Student: The target is a CULT domain-containing protein from Desulfobacterales, or possibly one domain of it.

Target sequence: MTDAPVTALLLKTKPEGPDSHPQSETVEQEIEAESWYICRNCRQKLTQPSHRTAIQGSHIHTFANPSGIVFEIACFNYAQGYSFLGPPSTEFAWFAGHSWRIVICAACLMHVGWLFTSRNGTVFFGLITDRLSIST

Starting minibinder, 79 residues: SKKEILEDIPILEFWAKGMMKKYPKDQVLLQLLEDFLKQLAKLRKLVKKGASDEKIEKAQEKIRKNFKKIKKREKKLKQ

Folding the sequences together gives this model.
């Protein structure tokens, strides 16, 4: 079974519950270029707050794959430090008109998200939020 | 975490089985993929029985090394 998105599942976009720690309330969009979203497991540098992008009006999306695993993803227009796992696929696509391709952390192989590619070749990354940390 | 490891194992298994279908005649790659699947099964067992973090990390390192060999072999086959 792939980790392909499942378009037919309607999951509530849960409000971002307050993290009582103020880290989530800091000026991430104002953080200098040296701040990184890193792999929570091995600290591989994956992307930066400056690369956040909104897809269909939201930076955050929640979907389930065909196996019923729920992922909350944050969207970025750039990422590094990953490897692809398998070819692109359009099966069970979460985003209409996009293929998806699994990305794993290049250092530790943890599944960290997907690359989504539109028909015209425009791309964005959906990275799994609870598998990222921010470097301080 | 153990939850993340258990969630990721099926993804890697599916990928490895797909690779075997894609390259059904390359015996070197097929052996690496069979070993990779065995390593994933061992990791699953270690995690489910609560093995030490050290044993789990050693199992993960073997998987990471094999993954690199698989990717290197695939790259040569695409040339």
């Amino acid at each position: 079974m792939t980790d392909a998105p499942v378009t037919a599942l309607l999951l509530k976009t849960k409000p971002e519950g307050p993290d009582s720690h103020p880290q989530s309330e800091t000026v991430e969009q104002e953080i200098e270029a040296e701040s990184w979203y890193i792999c929570r497991n091995c600290r591989q540098k994956l992307t930066q707050p400056s690369h956040r992008t909104a897809i269909q009006g939201s930076h955050i999306h929640t979907f389930a794959n065909p196996s019923g695993i729920v992922f909350e993803i944050a969207c970025f227009n750039y990422a590094q430090g990953y490897s692809f796992l398998g070819p692109p696929s359009t099966e069970f696509a979460w985003f209409a008109g996009h293929s998806w391709r699994i990305v794993i952390c290049a250092a530790c192989l943890m599944h960290v998200g997907w690359l989504f590619t539109s028909r015209n070749g425009t791309v964005f990354f959906g990275l799994i939020t609870d598998r990222l940390s921010i470097s301080t | 975490s153990k939850k993340e490891i258990l969630e990721d194992i099926p993804i890697l298994e599916f990928w490895a089985k797909g690779m075997m279908k894609k390259y059904p005649k390359d015996q070197v790659l097929l052996q690496l993929l069979e070993d990779f699947l065995k390593q994933l099964a061992k990791l699953r067992k270690l995690v489910k029985k609560g093995a030490s973090d050290e044993k789990i990390e050693k199992a993960q390192e073997k998987i990471r090394k094999n993954f690199k060999k698989i990717k290197k072999r695939e790259k040569k086959l695409k040339q």

Where does this binder sit?

Tutor: Everything said here about structures and binding comes from computational prediction, not measurement. The target's site combines strand residues, including Ile69, Phe84 and Ile104, with loops carrying Leu85, Cys108, Leu109, His111 and Arg131. The binder lays its first and third helices against them. Each round alters the best design so far, which is called the template.

Student: Tell me whether D8L, in round one, affects how the binder binds the target.

Tutor: It seems to: predicted binding weakens greatly. The binder's Asp8, on helix 1, rests against the target's His111, hydrogen-bonds to its backbone and forms a salt bridge with Arg131. Leucine's side chain can make neither polar bond, which may be why no reliable pose emerges.

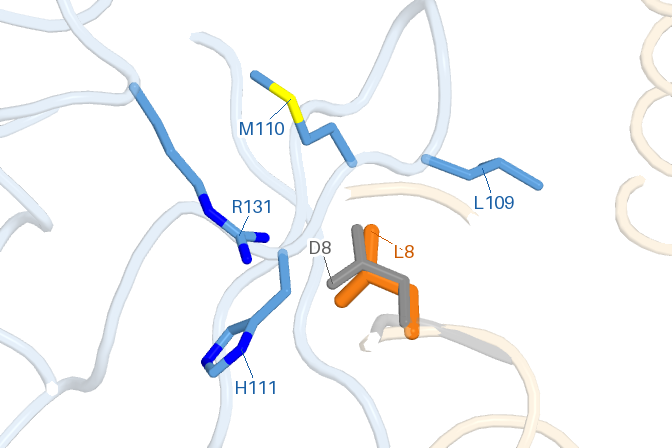
D8L is overlaid on the earlier pose, with the old side chain gray, the new one orange, and target residues including His111 and Arg131 blue. In every panel, a dashed line is a polar contact in that particular model; only those that persist from model to model count as bonds in the text.

Student: Does R64P compromise recognition of the target?

Tutor: No, predicted recognition improves greatly, and this becomes the template. On helix 3, Arg64 lies against the target's Cys108 and Leu109. Proline keeps both contacts and adds Ala107, while the binder's Phe36, on helix 2, now reaches Leu109. Proline often strains a helix, but its compact ring may let this target loop nestle closer.

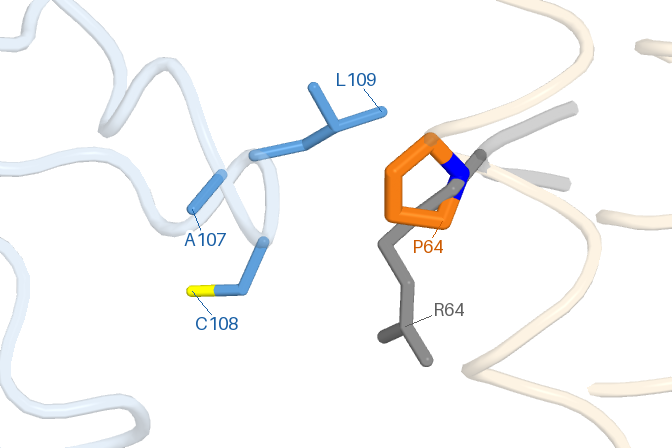
R64P is shown beside the target's Ala107, Cys108 and Leu109.

Student: Should I expect E7L with D8E to leave binding intact, or change it?

Tutor: Expect a large change for the worse, with no dependable pose. The binder's Glu7 touches the target's Ile69 and, like Asp8, pairs with Arg131. Leucine removes one charge, and the longer glutamate may misplace the other. Either change could be responsible.

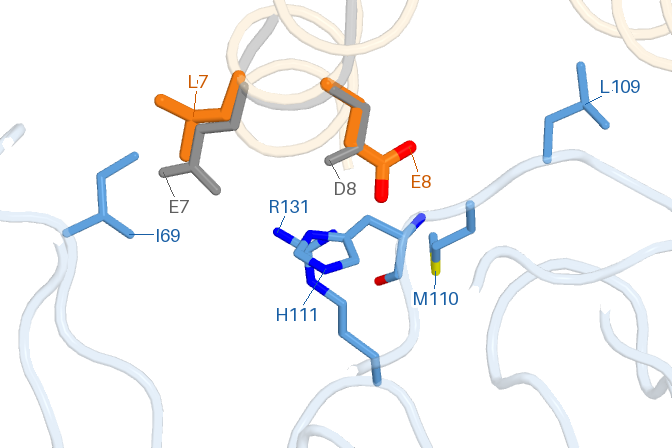
E7L and D8E are overlaid on the earlier pose near the target's Ile69, His111 and Arg131.

Student: Tell me whether P64K affects binding.

Tutor: It seems to: modelled binding is much weaker. Lysine still meets the target's Cys108 and Leu109 but loses Ala107, and the binder's Phe36 leaves Leu109. A new contact between the binder's Ile11 and the target's Ile102 does not compensate. Lysine behaves much like the original arginine, suggesting that a long, positive side chain suits this spot poorly.

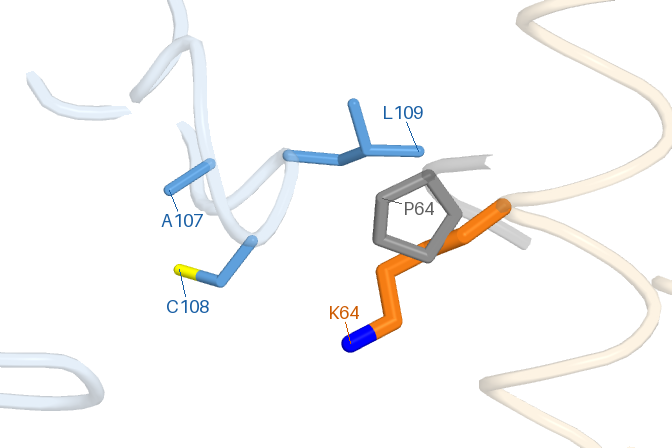
P64K is shown against the target's Ala107, Cys108 and Leu109.

Student: Does K71W compromise recognition?

Tutor: Yes, severely, in the prediction. In this template Lys71, on helix 3, only grazes the target's Phe84. Tryptophan instead meets the target's Pro5, and the binder takes a different pose. The bulky ring may be hard to fit into the earlier arrangement.

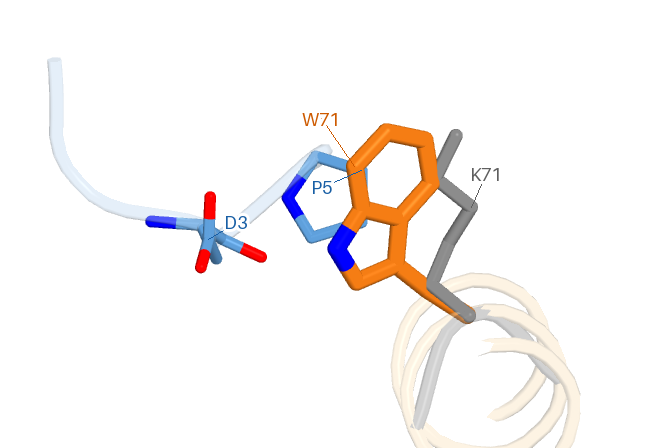
K71W is shown near the target's Asp3 and Pro5, with the old binder overlaid on the new pose.

Student: Should I expect D8Y with P64I to preserve binding, or alter it?

Tutor: Expect it to get much worse. Tyr8 trades aspartate's bonds to the target's His111 and Arg131 for contact with Met110, and Ile64 misses the target's Ala107. The binder's Glu4, Glu7 and Phe36 also lose their packing against Arg131, Ile69 and Leu109, respectively. Both regions are disturbed, so neither change alone can be blamed.

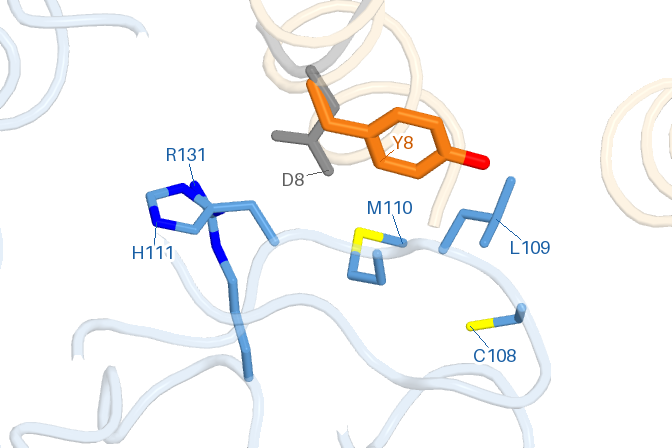
D8Y is shown among the target's Met110, His111 and Arg131.

Student: Tell me whether I11L with K17E affects binding.

Tutor: It seems to: predicted binding improves, and both changes join Pro64 in the template. Both lie on helix 1. Ile11 touches the target's Leu85 and His111, whereas Leu11 keeps only His111. Position 17 has no lasting target contact before or after. Leucine generally suits a helix better than isoleucine, but the contacts don't explain the gain, and this round can't separate the two changes.

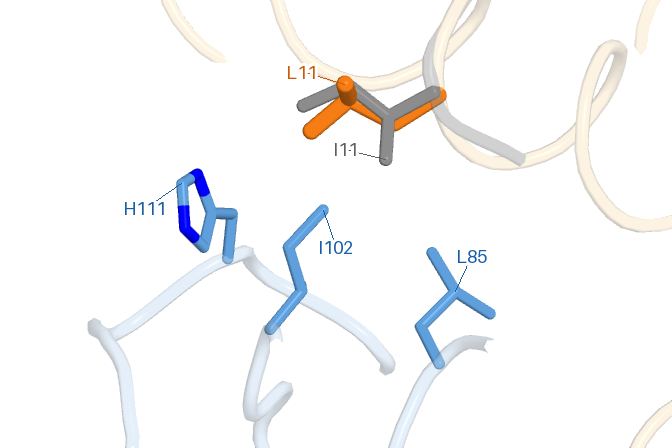
I11L is shown with the target's Leu85, Ile102 and His111.

Student: Does K71E compromise recognition?

Tutor: Yes, predicted recognition suffers badly. In the new template, Lys71 hydrogen-bonds to the backbone of the target's Phe84, while glutamate merely brushes Ser83. Lysine probably donates that bond to a carbonyl oxygen, which a shorter, negatively charged side chain cannot do.

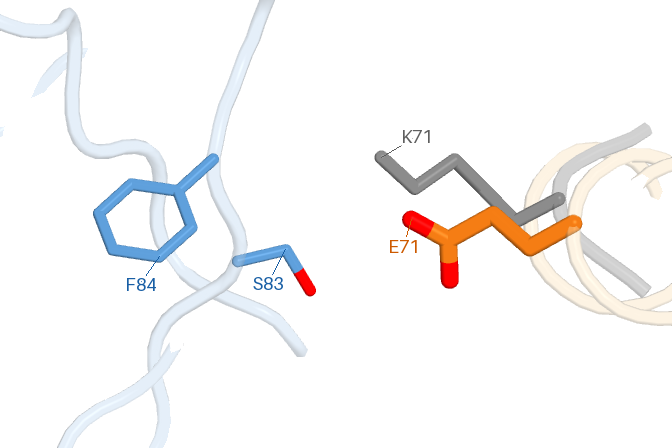
K71E is shown beside the target's Ser83 and Phe84.

Student: Should I expect E7V to leave binding intact, or change it?

Tutor: Change it, much for the worse, according to the prediction. Valine gives up the target's Ile69 and the salt bridge to Arg131, and only skims Cys108 and Leu109. The binder's Glu4 also moves away from the target's Asp130 and Arg131, although Leu11 gains contact with Leu85 and Ile102. The charge pair at Glu7 may help hold helix 1 in place.

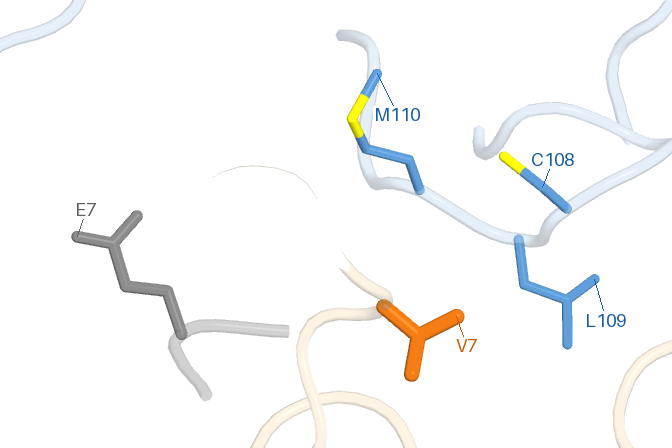
E7V is shown near the target's Cys108, Leu109 and Met110, with the old binder overlaid on the new pose.

Student: Tell me whether W15N with K71M affects binding.

Tutor: It seems to: computed binding falls sharply, and the pose shifts. On helix 1, Asn15 still touches the target's Leu85, but offers far less nonpolar surface than tryptophan. Met71 loses the bond to the target's Phe84 and finds no stable partner. Either loss could matter.

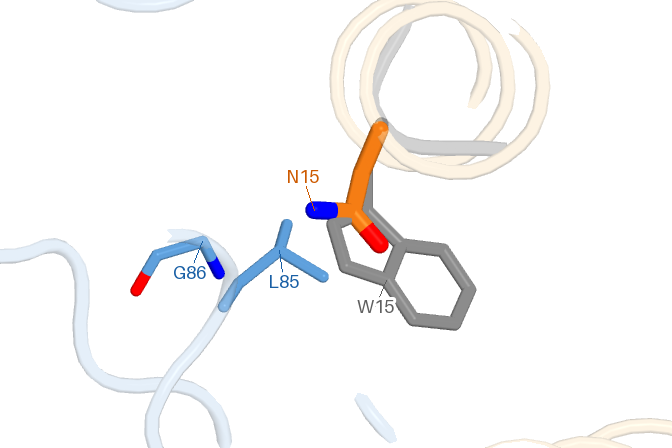
W15N is shown by the target's Leu85 and Gly86, with the old binder overlaid on the new pose.

Student: Does L12I compromise recognition?

Tutor: Yes, predicted recognition is worse, though less drastically. On helix 1, Leu12 sits against the target's Leu85, while isoleucine makes only glancing contact with Leu85 and Leu109. The two are the same size, so the position of the branch probably matters.

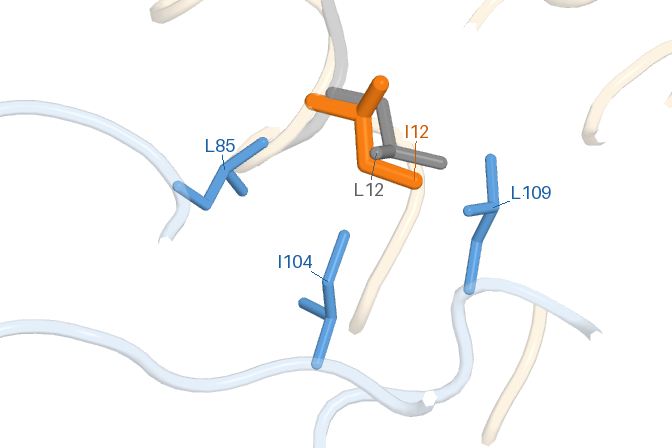
L12I is shown with the target's Leu85, Ile104 and Leu109.

Student: Should I expect K71W, on the current template, to leave binding intact?

Tutor: No, expect a large change for the worse. Tryptophan removes the amine that bonds to the backbone of the target's Phe84, and this time no trustworthy pose appears. That again suggests the position prefers a slender, flexible donor.

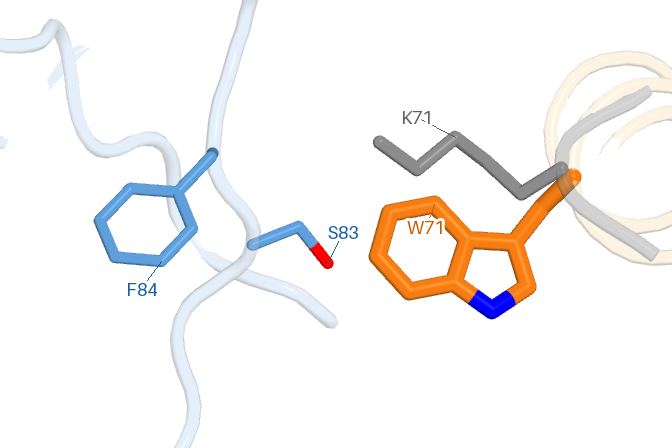
K71W is overlaid on the earlier pose beside the target's Ser83 and Phe84.

Student: Tell me whether D8M affects binding.

Tutor: It seems to: predicted binding is far weaker. Methionine lies against the target's Leu109 and Met110 in place of bonding to His111 and Arg131. The binder's Glu4 gains contact with Met110, and its Leu12 with Leu109, while Glu7 loses Ile69. Extra packing apparently cannot replace aspartate's polar bonds.

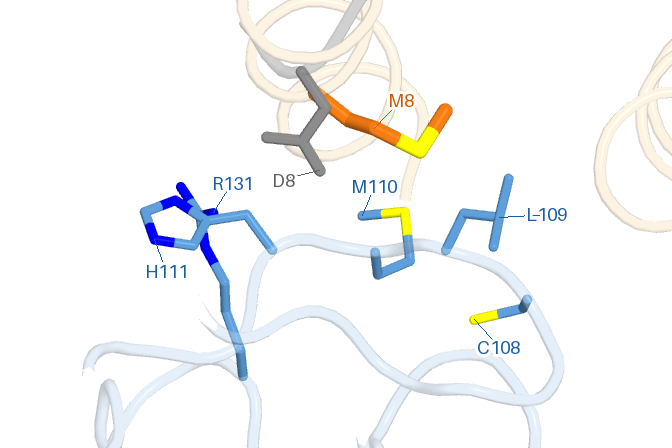
D8M is shown among the target's Leu109, Met110, His111 and Arg131.

Student: Does E7M with D8H compromise recognition?

Tutor: Yes, heavily, in the model. Met7 hardly reaches the target's Arg131, and His8 touches Met110 and His111 without the backbone bond. The binder's Glu4 also leaves Arg131, while its Leu11 and Leu12 pick up Leu85 and Leu109, respectively. Losing both salt bridges is a likely cause, though each change's share is unknown.

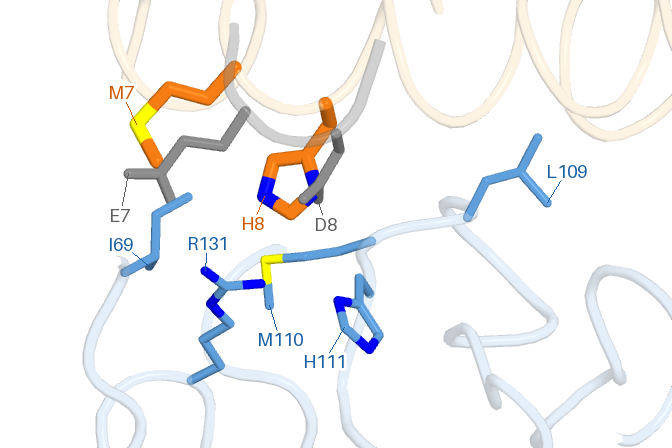
E7M and D8H are shown with the target's Ile69, Met110, His111 and Arg131.

Student: Should I expect F36Y with P64E to preserve binding, or alter it?

Tutor: Expect it to worsen greatly, with no convincing pose. In the template, both positions press against the target's Leu109. Adding a hydroxyl and a charge beside that nonpolar side chain may be costly, but their effects can't be told apart.

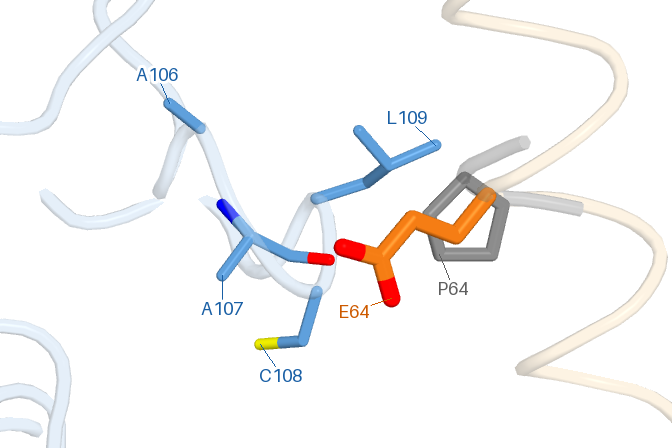
P64E is overlaid on the earlier pose near the target's Ala107, Cys108 and Leu109.

Student: Tell me whether L11I with E34V affects binding.

Tutor: It seems to: predicted binding weakens. Ile11 regains the target's Leu85 alongside His111, but the binder's Lys71 loses its bond to Phe84. Position 34, on helix 2, makes no persistent target contact either way. This fits a preference for leucine at 11, although neither round that swaps it does so alone.

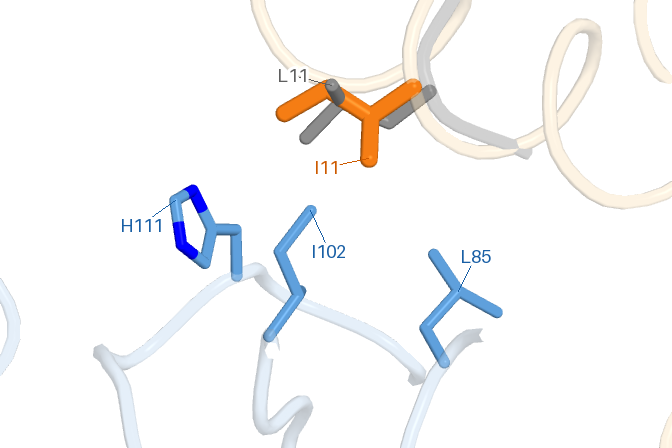
L11I is shown with the target's Leu85, Ile102 and His111.

Student: Which design comes out best overall?

Tutor: The one carrying R64P, I11L and K17E. It is predicted to bind far better than the start, and its interface is modelled with confidence.

Final sequence: SKKEILEDIPLLEFWAEGMMKKYPKDQVLLQLLEDFLKQLAKLRKLVKKGASDEKIEKAQEKIPKNFKKIKKREKKLKQ

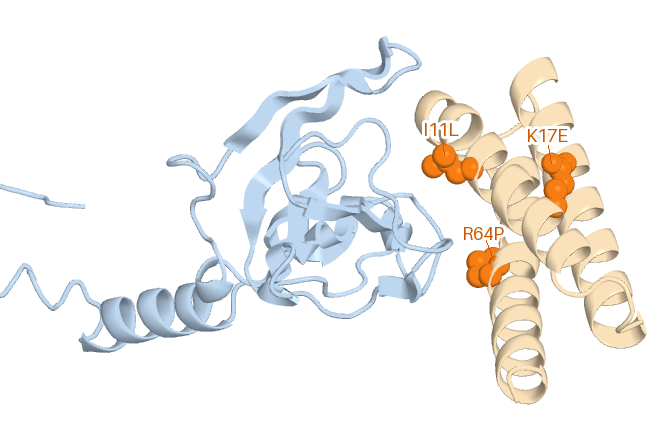
The final complex is shown with the target pale blue, the binder pale orange, and the side chains changed by I11L, K17E and R64P as orange spheres.

Student: So what does this target want from a binder?

Tutor: The predictions favor polar anchors around a nonpolar patch. On helix 1, Glu7 and Asp8 pair with the target's Arg131, and Asp8 also bonds to the backbone of His111. The binder's Glu4 pairs with the target's Arg40, though it sits near the like-charged Asp130. On helix 3, Lys71 offers a long, flexible donor to the backbone of the target's Phe84.

For packing, they favor the binder's Leu11 against His111, Leu12 and Trp15 against Leu85, Phe36 against Leu109, and a compact Pro64 against Ala107 through Leu109. The binder's Phe67 spans Ser83, Leu85, Ile104 and Leu109, though no round varies it.

They disfavor trading the acids at 7 and 8 for nonpolar side chains, placing isoleucine at 12 or long, positive side chains at 64, and replacing Lys71 with an acid or a bulky ring.